# Designing a minibinder for an acyl carrier protein

The target is an acyl carrier protein from the Bacteroidota/Chlorobiota group.

Target sequence: MLNSVNQQVIDFTAAYTGTSPGAIDDSTTLVSLGIVTREDCVEYIIELEDSFNLTYEEGDANGIETVGNATALIEKKLGGPAS

Starting binder: NSRERLQAFIRVQKQLRLRVAPLAKTPSNARVIGKARRAFFRPAYRPFQELRAAGVSDEEFQAFLESLARQADRVVEKAKRLVAEDDARRAQ

The two are predicted to dock like this:
Amino acid sequence: MLNSVNQQVIDFTAAYTGTSPGAIDDSTTLVSLGIVTREDCVEYIIELEDSFNLTYEEGDANGIETVGNATALIEKKLGGPAS
Amino acid sequence: NSRERLQAFIRVQKQLRLRVAPLAKTPSNARVIGKARRAFFRPAYRPFQELRAAGVSDEEFQAFLESLARQADRVVEKAKRLVAEDDARRAQ
């Protein structure tokens, strides 16, 4: 069964943070889920990208504040430039 | 070869994650293990960045990675204890 990238990111984030996937949407901030520091965000993005078989690159975690931002990052990396 | 060093650092973190993931039988276990993993990553990331920026020798960087791997071994053992304690609390 195929889920959207957004739903897959939500499910990953729920498992990662120990929260209910139903409590998470695009506007949910990483800080609200306990992903507070720069290091926390880097670690989260490393593991998120790994779950999609993507390679973490320097700067990928920049500007990622919400679950929606994380989704956009994954969509961009899966589709490549001008996908 | 800064990118290669980044990937090597990430590999140590990934191996830790893979070693502790089977310990999580419940969402509560996963939260406890996640805290242990973050406690490993937070103090490791800044020294990694400093060594990479300093352009240290391959030998010095490898020694750093080996030190992290030993630290990761201790985290795995701590995660086992934390899960056992978490399970005990739930049984009460």

All structures here are computer models, and all binding effects are predicted from them rather than measured.

## Helix 2 and its acidic neighbors

Does Q49E help or hurt, given that the binder's Gln49, in helix 2, has no lasting target contact? Neither, by prediction. Glu49 sits near the target's like-charged Glu58, and a few contacts shift elsewhere, with little net effect. The starting design remains the current lead.

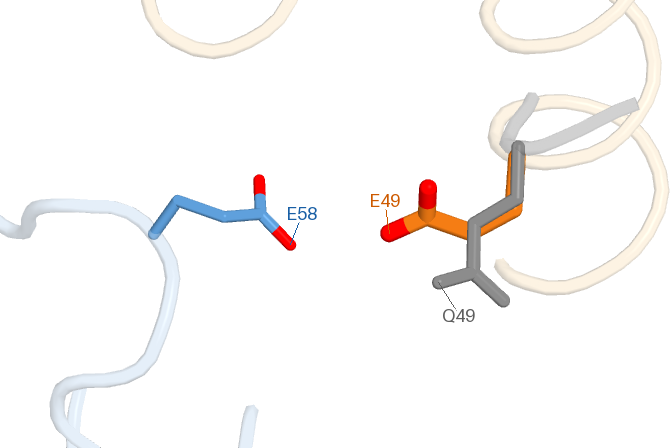
Q49E beside target Glu58, with the old side chain gray, the new one orange and target residues blue. The close-ups each come from a single predicted structure, whose polar contacts are dashed; the description keeps to bonds found in a majority of the models.

Should I expect A30L, R37F, F41Y and R52E to boost binding? In the binder's helix 2, Ala30 makes no regular contact, Arg37 and Arg52 form salt bridges with target Glu47 and Glu58, and Phe41 rests against Glu39, Val42, Glu43 and Ile46. No, expect a steep decline. No reliable binding arrangement emerges. Losing positive charge against an acidic surface may contribute, but no swap is isolated.

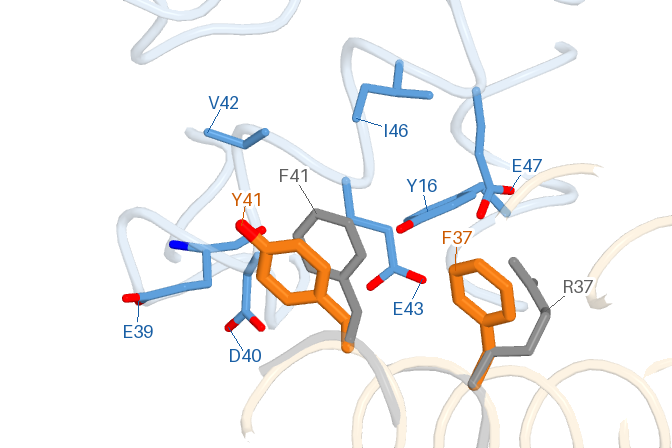
F41Y and R37F, overlaid on the earlier pose, near target Tyr16, Glu39, Val42, Glu43, Ile46 and Glu47.

Suppose R37K and R52P replaced the helix 2 arginines that pair with target Glu47 and Glu58. Would the binder become poorer? Yes, far poorer in the prediction, with no dependable placement. Lysine keeps the charge but has less reach, and proline can distort a helix; either could be responsible.

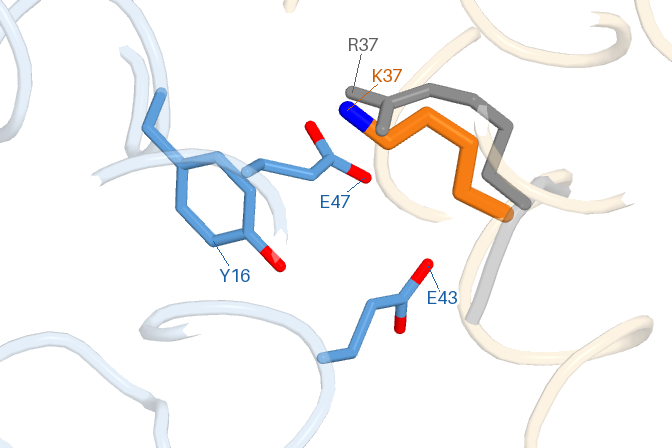
R37K, overlaid on the earlier pose, with target Tyr16, Glu43 and Glu47.

## Contacts shared between helices 1 and 2

Do R17E and R52Y help or hurt? The binder's Arg17, in helix 1, forms salt bridges with target Glu47 and Asp50, while Arg52 pairs with Glu58. They are predicted to hurt badly, and the model cannot settle on a complex. Glu17 would face acids, so repulsion is a plausible contributor.

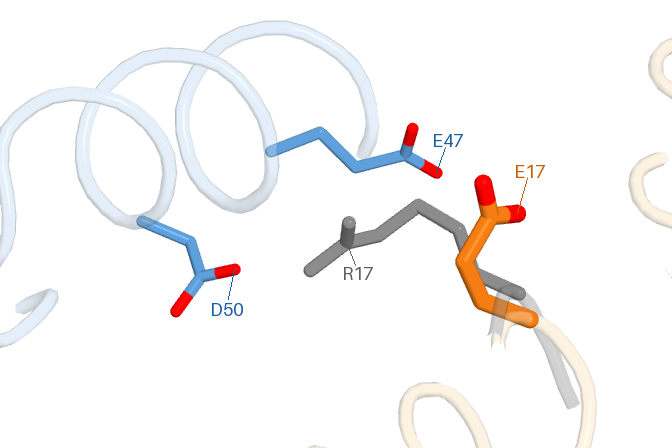
R17E, overlaid on the earlier pose, with target Glu47 and Asp50.

Should I expect a boost from L6M and Q13D? In the binder's helix 1, Leu6 lies against the target's Tyr56, Glu57 and Glu58 loop, and Gln13 hydrogen-bonds to Glu47. No, expect a large drop. The variant finds no convincing fit. Asp13 may repel Glu47, although altered packing at position 6 could also matter.

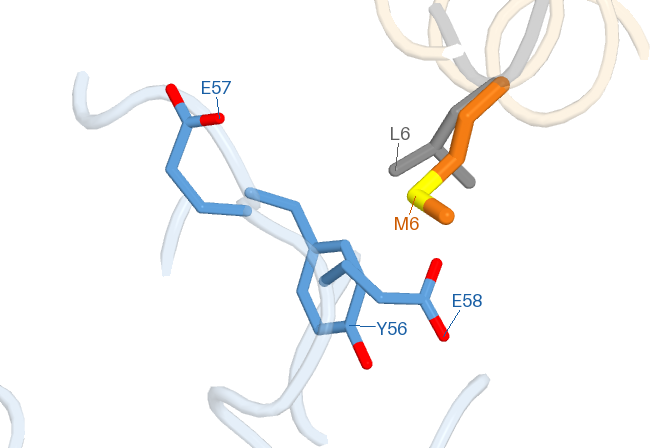
L6M, overlaid on the earlier pose, with target Tyr56, Glu57 and Glu58.

Suppose R37H alone replaced the helix 2 arginine that pairs with target Glu47. Would binding suffer? Yes, it is predicted to suffer greatly. The binder docks differently, and His37 keeps no hold on the target. Histidine, shorter and usually neutral, probably cannot reach and attract the acids here.

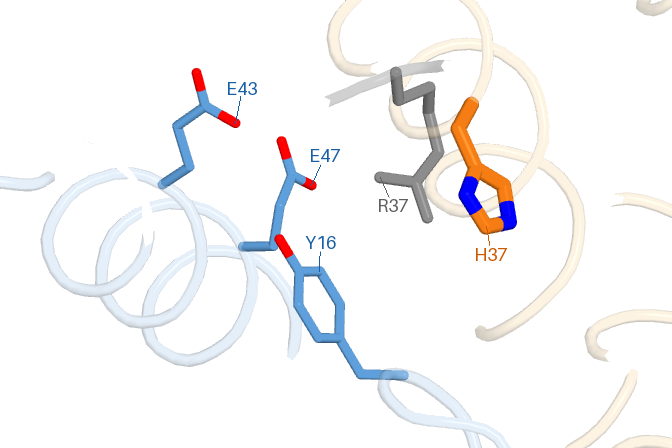
R37H with target Tyr16, Glu43 and Glu47.

Do Q7K, K14R, R38Y and R42N help or hurt? In the binder's helix 1, Gln7 hydrogen-bonds to target Tyr56's backbone and Lys14 pairs with Asp50. In helix 2, Arg38 grazes Tyr16, Asp40 and Glu43, and Arg42 pairs with Asp40. They hurt severely in the prediction, leaving the complex uncertain. Removing the arginines near Asp40 may be costly, but the blame cannot be divided.

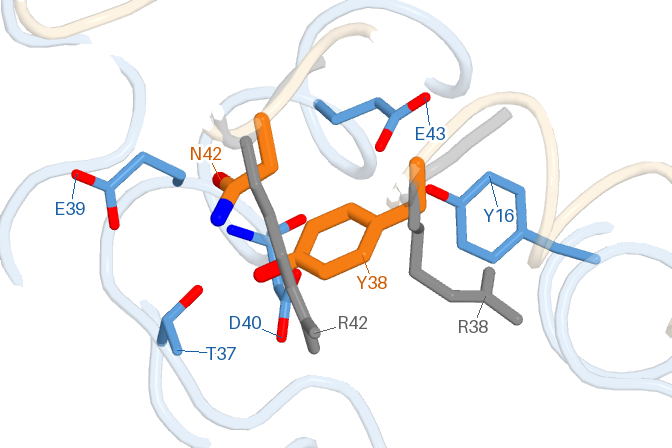
R38Y and R42N, overlaid on the earlier pose, near target Tyr16, Thr37, Glu39, Asp40 and Glu43.

## Around the target's Tyr16, Gly18 and Glu43

Should I expect A30V and R90Q to boost binding, when neither the binder's Ala30 (helix 2) nor its Arg90 (helix 3) reliably touches the target? Yes, a boost is likely, and this variant becomes the current lead. Val30 nestles against target Gly18, while Gln90 stays out of contact. The binder's Arg37 leaves Glu47 and now engages Tyr16 and Glu43, and Gln13 also bonds to Glu43. Valine may fill the space beside glycine, though the swaps are not tested separately.

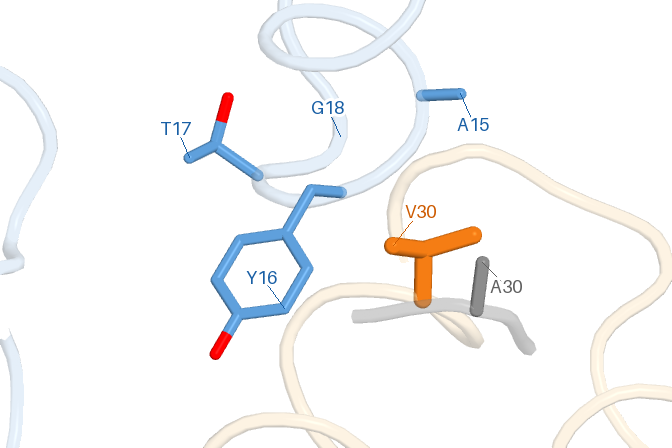
A30V with target Ala15, Tyr16, Thr17 and Gly18.

Suppose R37A were present. Helix 2's Arg37 now packs against and hydrogen-bonds to target Tyr16, and pairs with Glu43. Would the binder become poorer? Yes, much poorer by prediction, with no trustworthy docking. Alanine offers neither reach nor charge. Together with the histidine result, this suggests that arginine anchors the interface here.

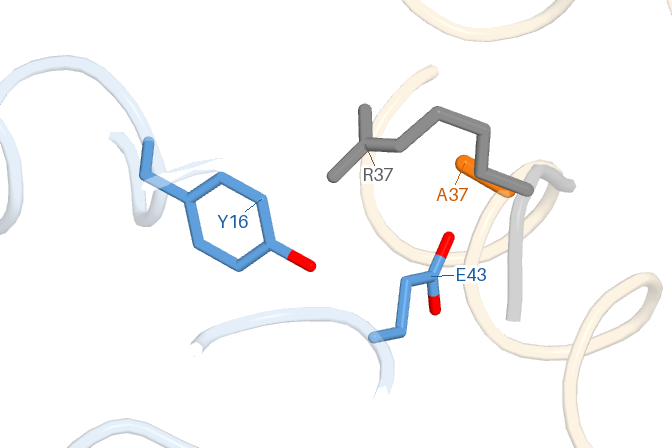
R37A, overlaid on the earlier pose, with target Tyr16 and Glu43.

Do R3L, L6K, Q13I and R17K help or hurt? Along the binder's helix 1, Arg3 pairs with target Glu57, Leu6 covers the Tyr56 loop, Gln13 bonds to Glu43, and Arg17 pairs with Glu47 and Asp50. They hurt predicted binding heavily. The binder relocates: Lys6 pairs with target Asp11, Ile13 touches Gly18, Lys17 bonds to Thr17's backbone, and Leu3 has no partner. These contacts apparently cannot replace the original set.

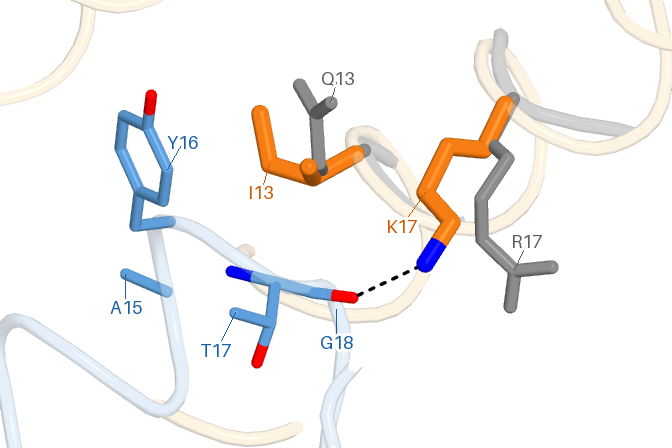
Q13I and R17K, with the old binder overlaid on the new pose, near target Ala15, Tyr16, Thr17 and Gly18.

Should I expect Q13Y, Q49E, R52I and K78E to boost binding? The binder's Gln13 (helix 1) bonds to target Glu43; in helix 2, Gln49 brushes Glu58 and Arg52 pairs with it; Lys78 (helix 3) is not engaged. Yes, a gain is predicted, and all four carry forward in the current lead. Tyr13 hydrogen-bonds to Glu43 and Glu47 and packs against them and Ile46, while Glu49 pairs with the target's Arg38. These additions may explain the gain, though neither is isolated. Ile52 and Glu78 make no lasting contact, so Arg52's salt bridge appears dispensable.

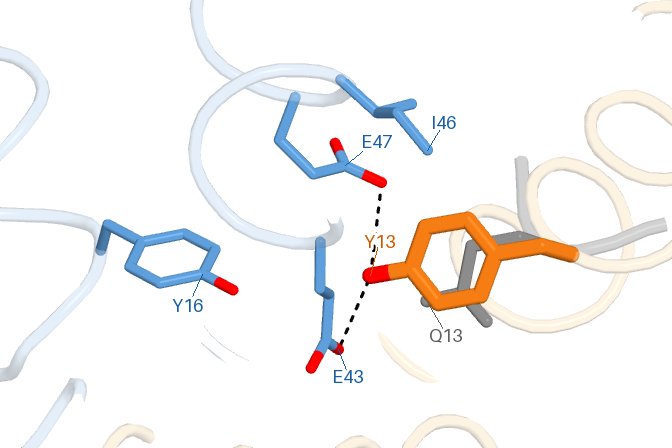
Q13Y with target Tyr16, Glu43, Ile46 and Glu47.

## The helix faces and their edges

Suppose L6F, Q7I, I10R and Y13L were present in helix 1. The binder's Leu6 and Gln7 hold the target's Tyr56 loop, Ile10 lies against Ile46 and Tyr56, and Tyr13 spans Glu43, Ile46 and Glu47. Would binding weaken? Yes, expect it to weaken sharply; no credible complex forms. Arg10 would put charge into a hydrophobic patch, and Ile7 and Leu13 lack hydrogen-bonding side chains. Any of these could contribute.

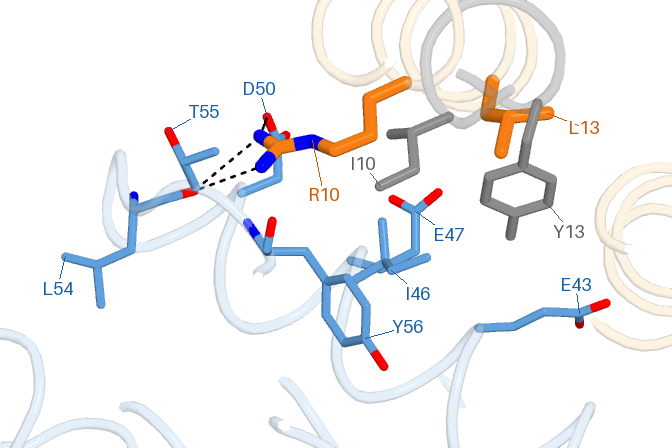
I10R and Y13L near target Glu43, Ile46, Glu47, Asp50 and Tyr56.

Does P47S help or hurt, given that the binder's Pro47, in helix 2, has no regular target contact? It is predicted to help, and the variant becomes the current lead. Ser47 also stays clear of the target, but the binder's Pro27, Arg37 and Arg42 gain packing against Gly18, Glu43 and Glu39, respectively, while Tyr45 loses touch with target Arg38. The effect seems indirect: removing proline may let the helix settle better.

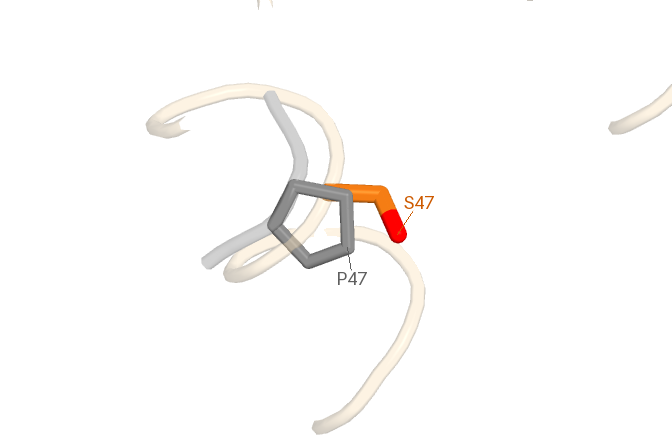
P47S, with no target residue near enough to draw.

Should I expect a boost from Y13Q, R31K, R38K and Y45F? The binder's Tyr13 (helix 1) contacts target Glu43, Ile46 and Glu47. In helix 2, Arg31 bonds to Gly18's backbone, Arg38 rests on Asp40, and Tyr45 covers Glu39 and Val42. No, expect essentially no change, so the current lead stays. Gln13 hydrogen-bonds to Glu43 and Glu47, Lys31 touches Gly18, and Lys38 and Phe45 keep their predecessors' packing. Similar chemistry probably suffices, which cautions against crediting Tyr13 alone for the earlier gain.

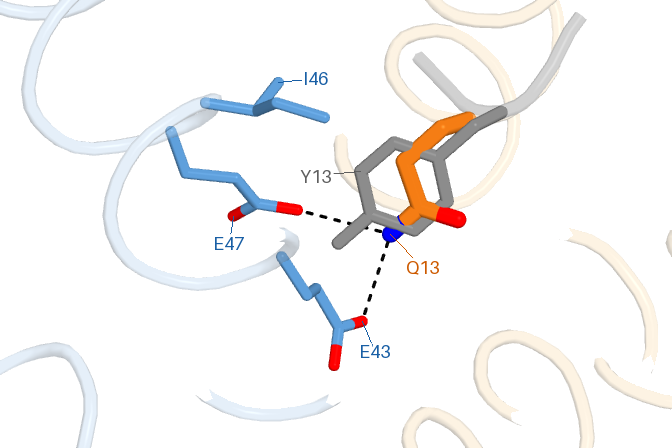
Y13Q with target Glu43, Ile46 and Glu47.

Suppose R3L, Q7W, R37H and E49L were present. In the binder's helix 1, Arg3 pairs with target Glu57 and Gln7 bonds to Tyr56's backbone; in helix 2, Arg37 holds Tyr16 and Glu43, and Glu49 pairs with target Arg38 while lying near Glu39. Would the binder become poorer? Yes, far poorer by prediction. It shifts position, with Trp7 against target Ser20 and Pro21, Leu3 skimming Pro21, and His37 and Leu49 disengaged. R37H is a likely contributor, having been damaging alone.

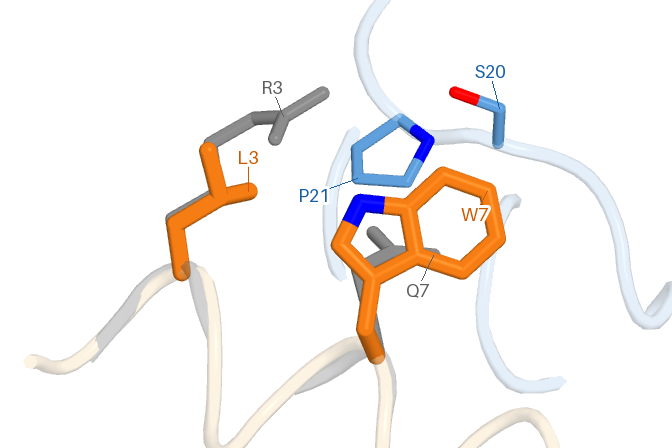
Q7W and R3L, with the old binder overlaid on the new pose, near target Ser20 and Pro21.

Does Q7H help or hurt, where helix 1's Gln7 hydrogen-bonds to the backbone of target Tyr56? Neither, in the prediction, and the current lead stays. His7 preserves that bond and adds packing against Thr55, suggesting that either polar side chain can serve.

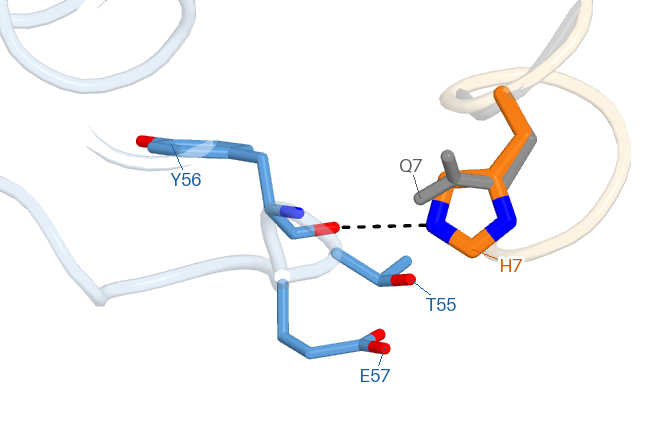
Q7H with target Thr55, Tyr56 and Glu57.

## The whole interface

The best design carries Q13Y, A30V, P47S, Q49E, R52I, K78E and R90Q. It is predicted to bind far better than the start, with a confidently modelled interface.

Final binder: NSRERLQAFIRVYKQLRLRVAPLAKTPSNVRVIGKARRAFFRPAYRSFEELIAAGVSDEEFQAFLESLARQADRVVEEAKRLVAEDDARQAQ

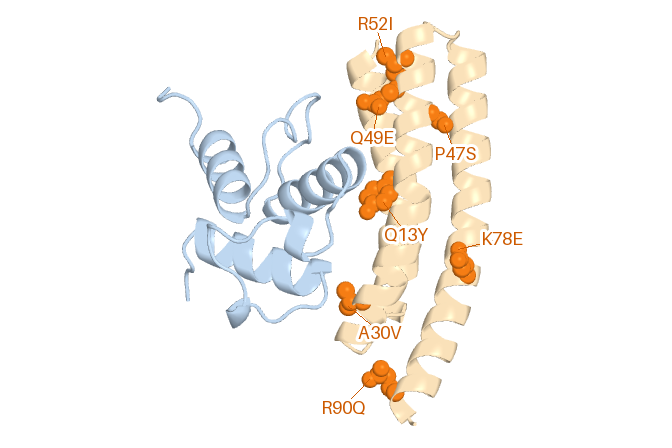
The final complex, with the target pale blue, the binder pale orange and side chains changed from the start as orange spheres.

The predictions favor a binder that meets this acidic surface with long, positive side chains. The best-supported is Arg37, against target Tyr16 and Glu43. The binder's Arg3, Lys14, Arg17, Arg42 and Arg46 also pair with target acids, though none is tested alone.

Between these charges, the favored design keeps hydrophobic packing: Leu6 and Ile10 by target Tyr56, Phe41 over Val42 and Ile46, an aromatic ring at 45, and valine at 30 beside Gly18. Binder positions 7 and 13 suit hydrogen-bonding side chains, such as glutamine or histidine at 7 and tyrosine or glutamine at 13. Serine is preferred to proline at 47, and glutamate at 49 can pair with the target's Arg38.

Above all, the predictions argue against replacing Arg37. More tentatively, because the evidence comes from combined swaps, they discourage acids at binder positions 13 and 17, charge at 6 and 10, and removing the arginines near target Asp40.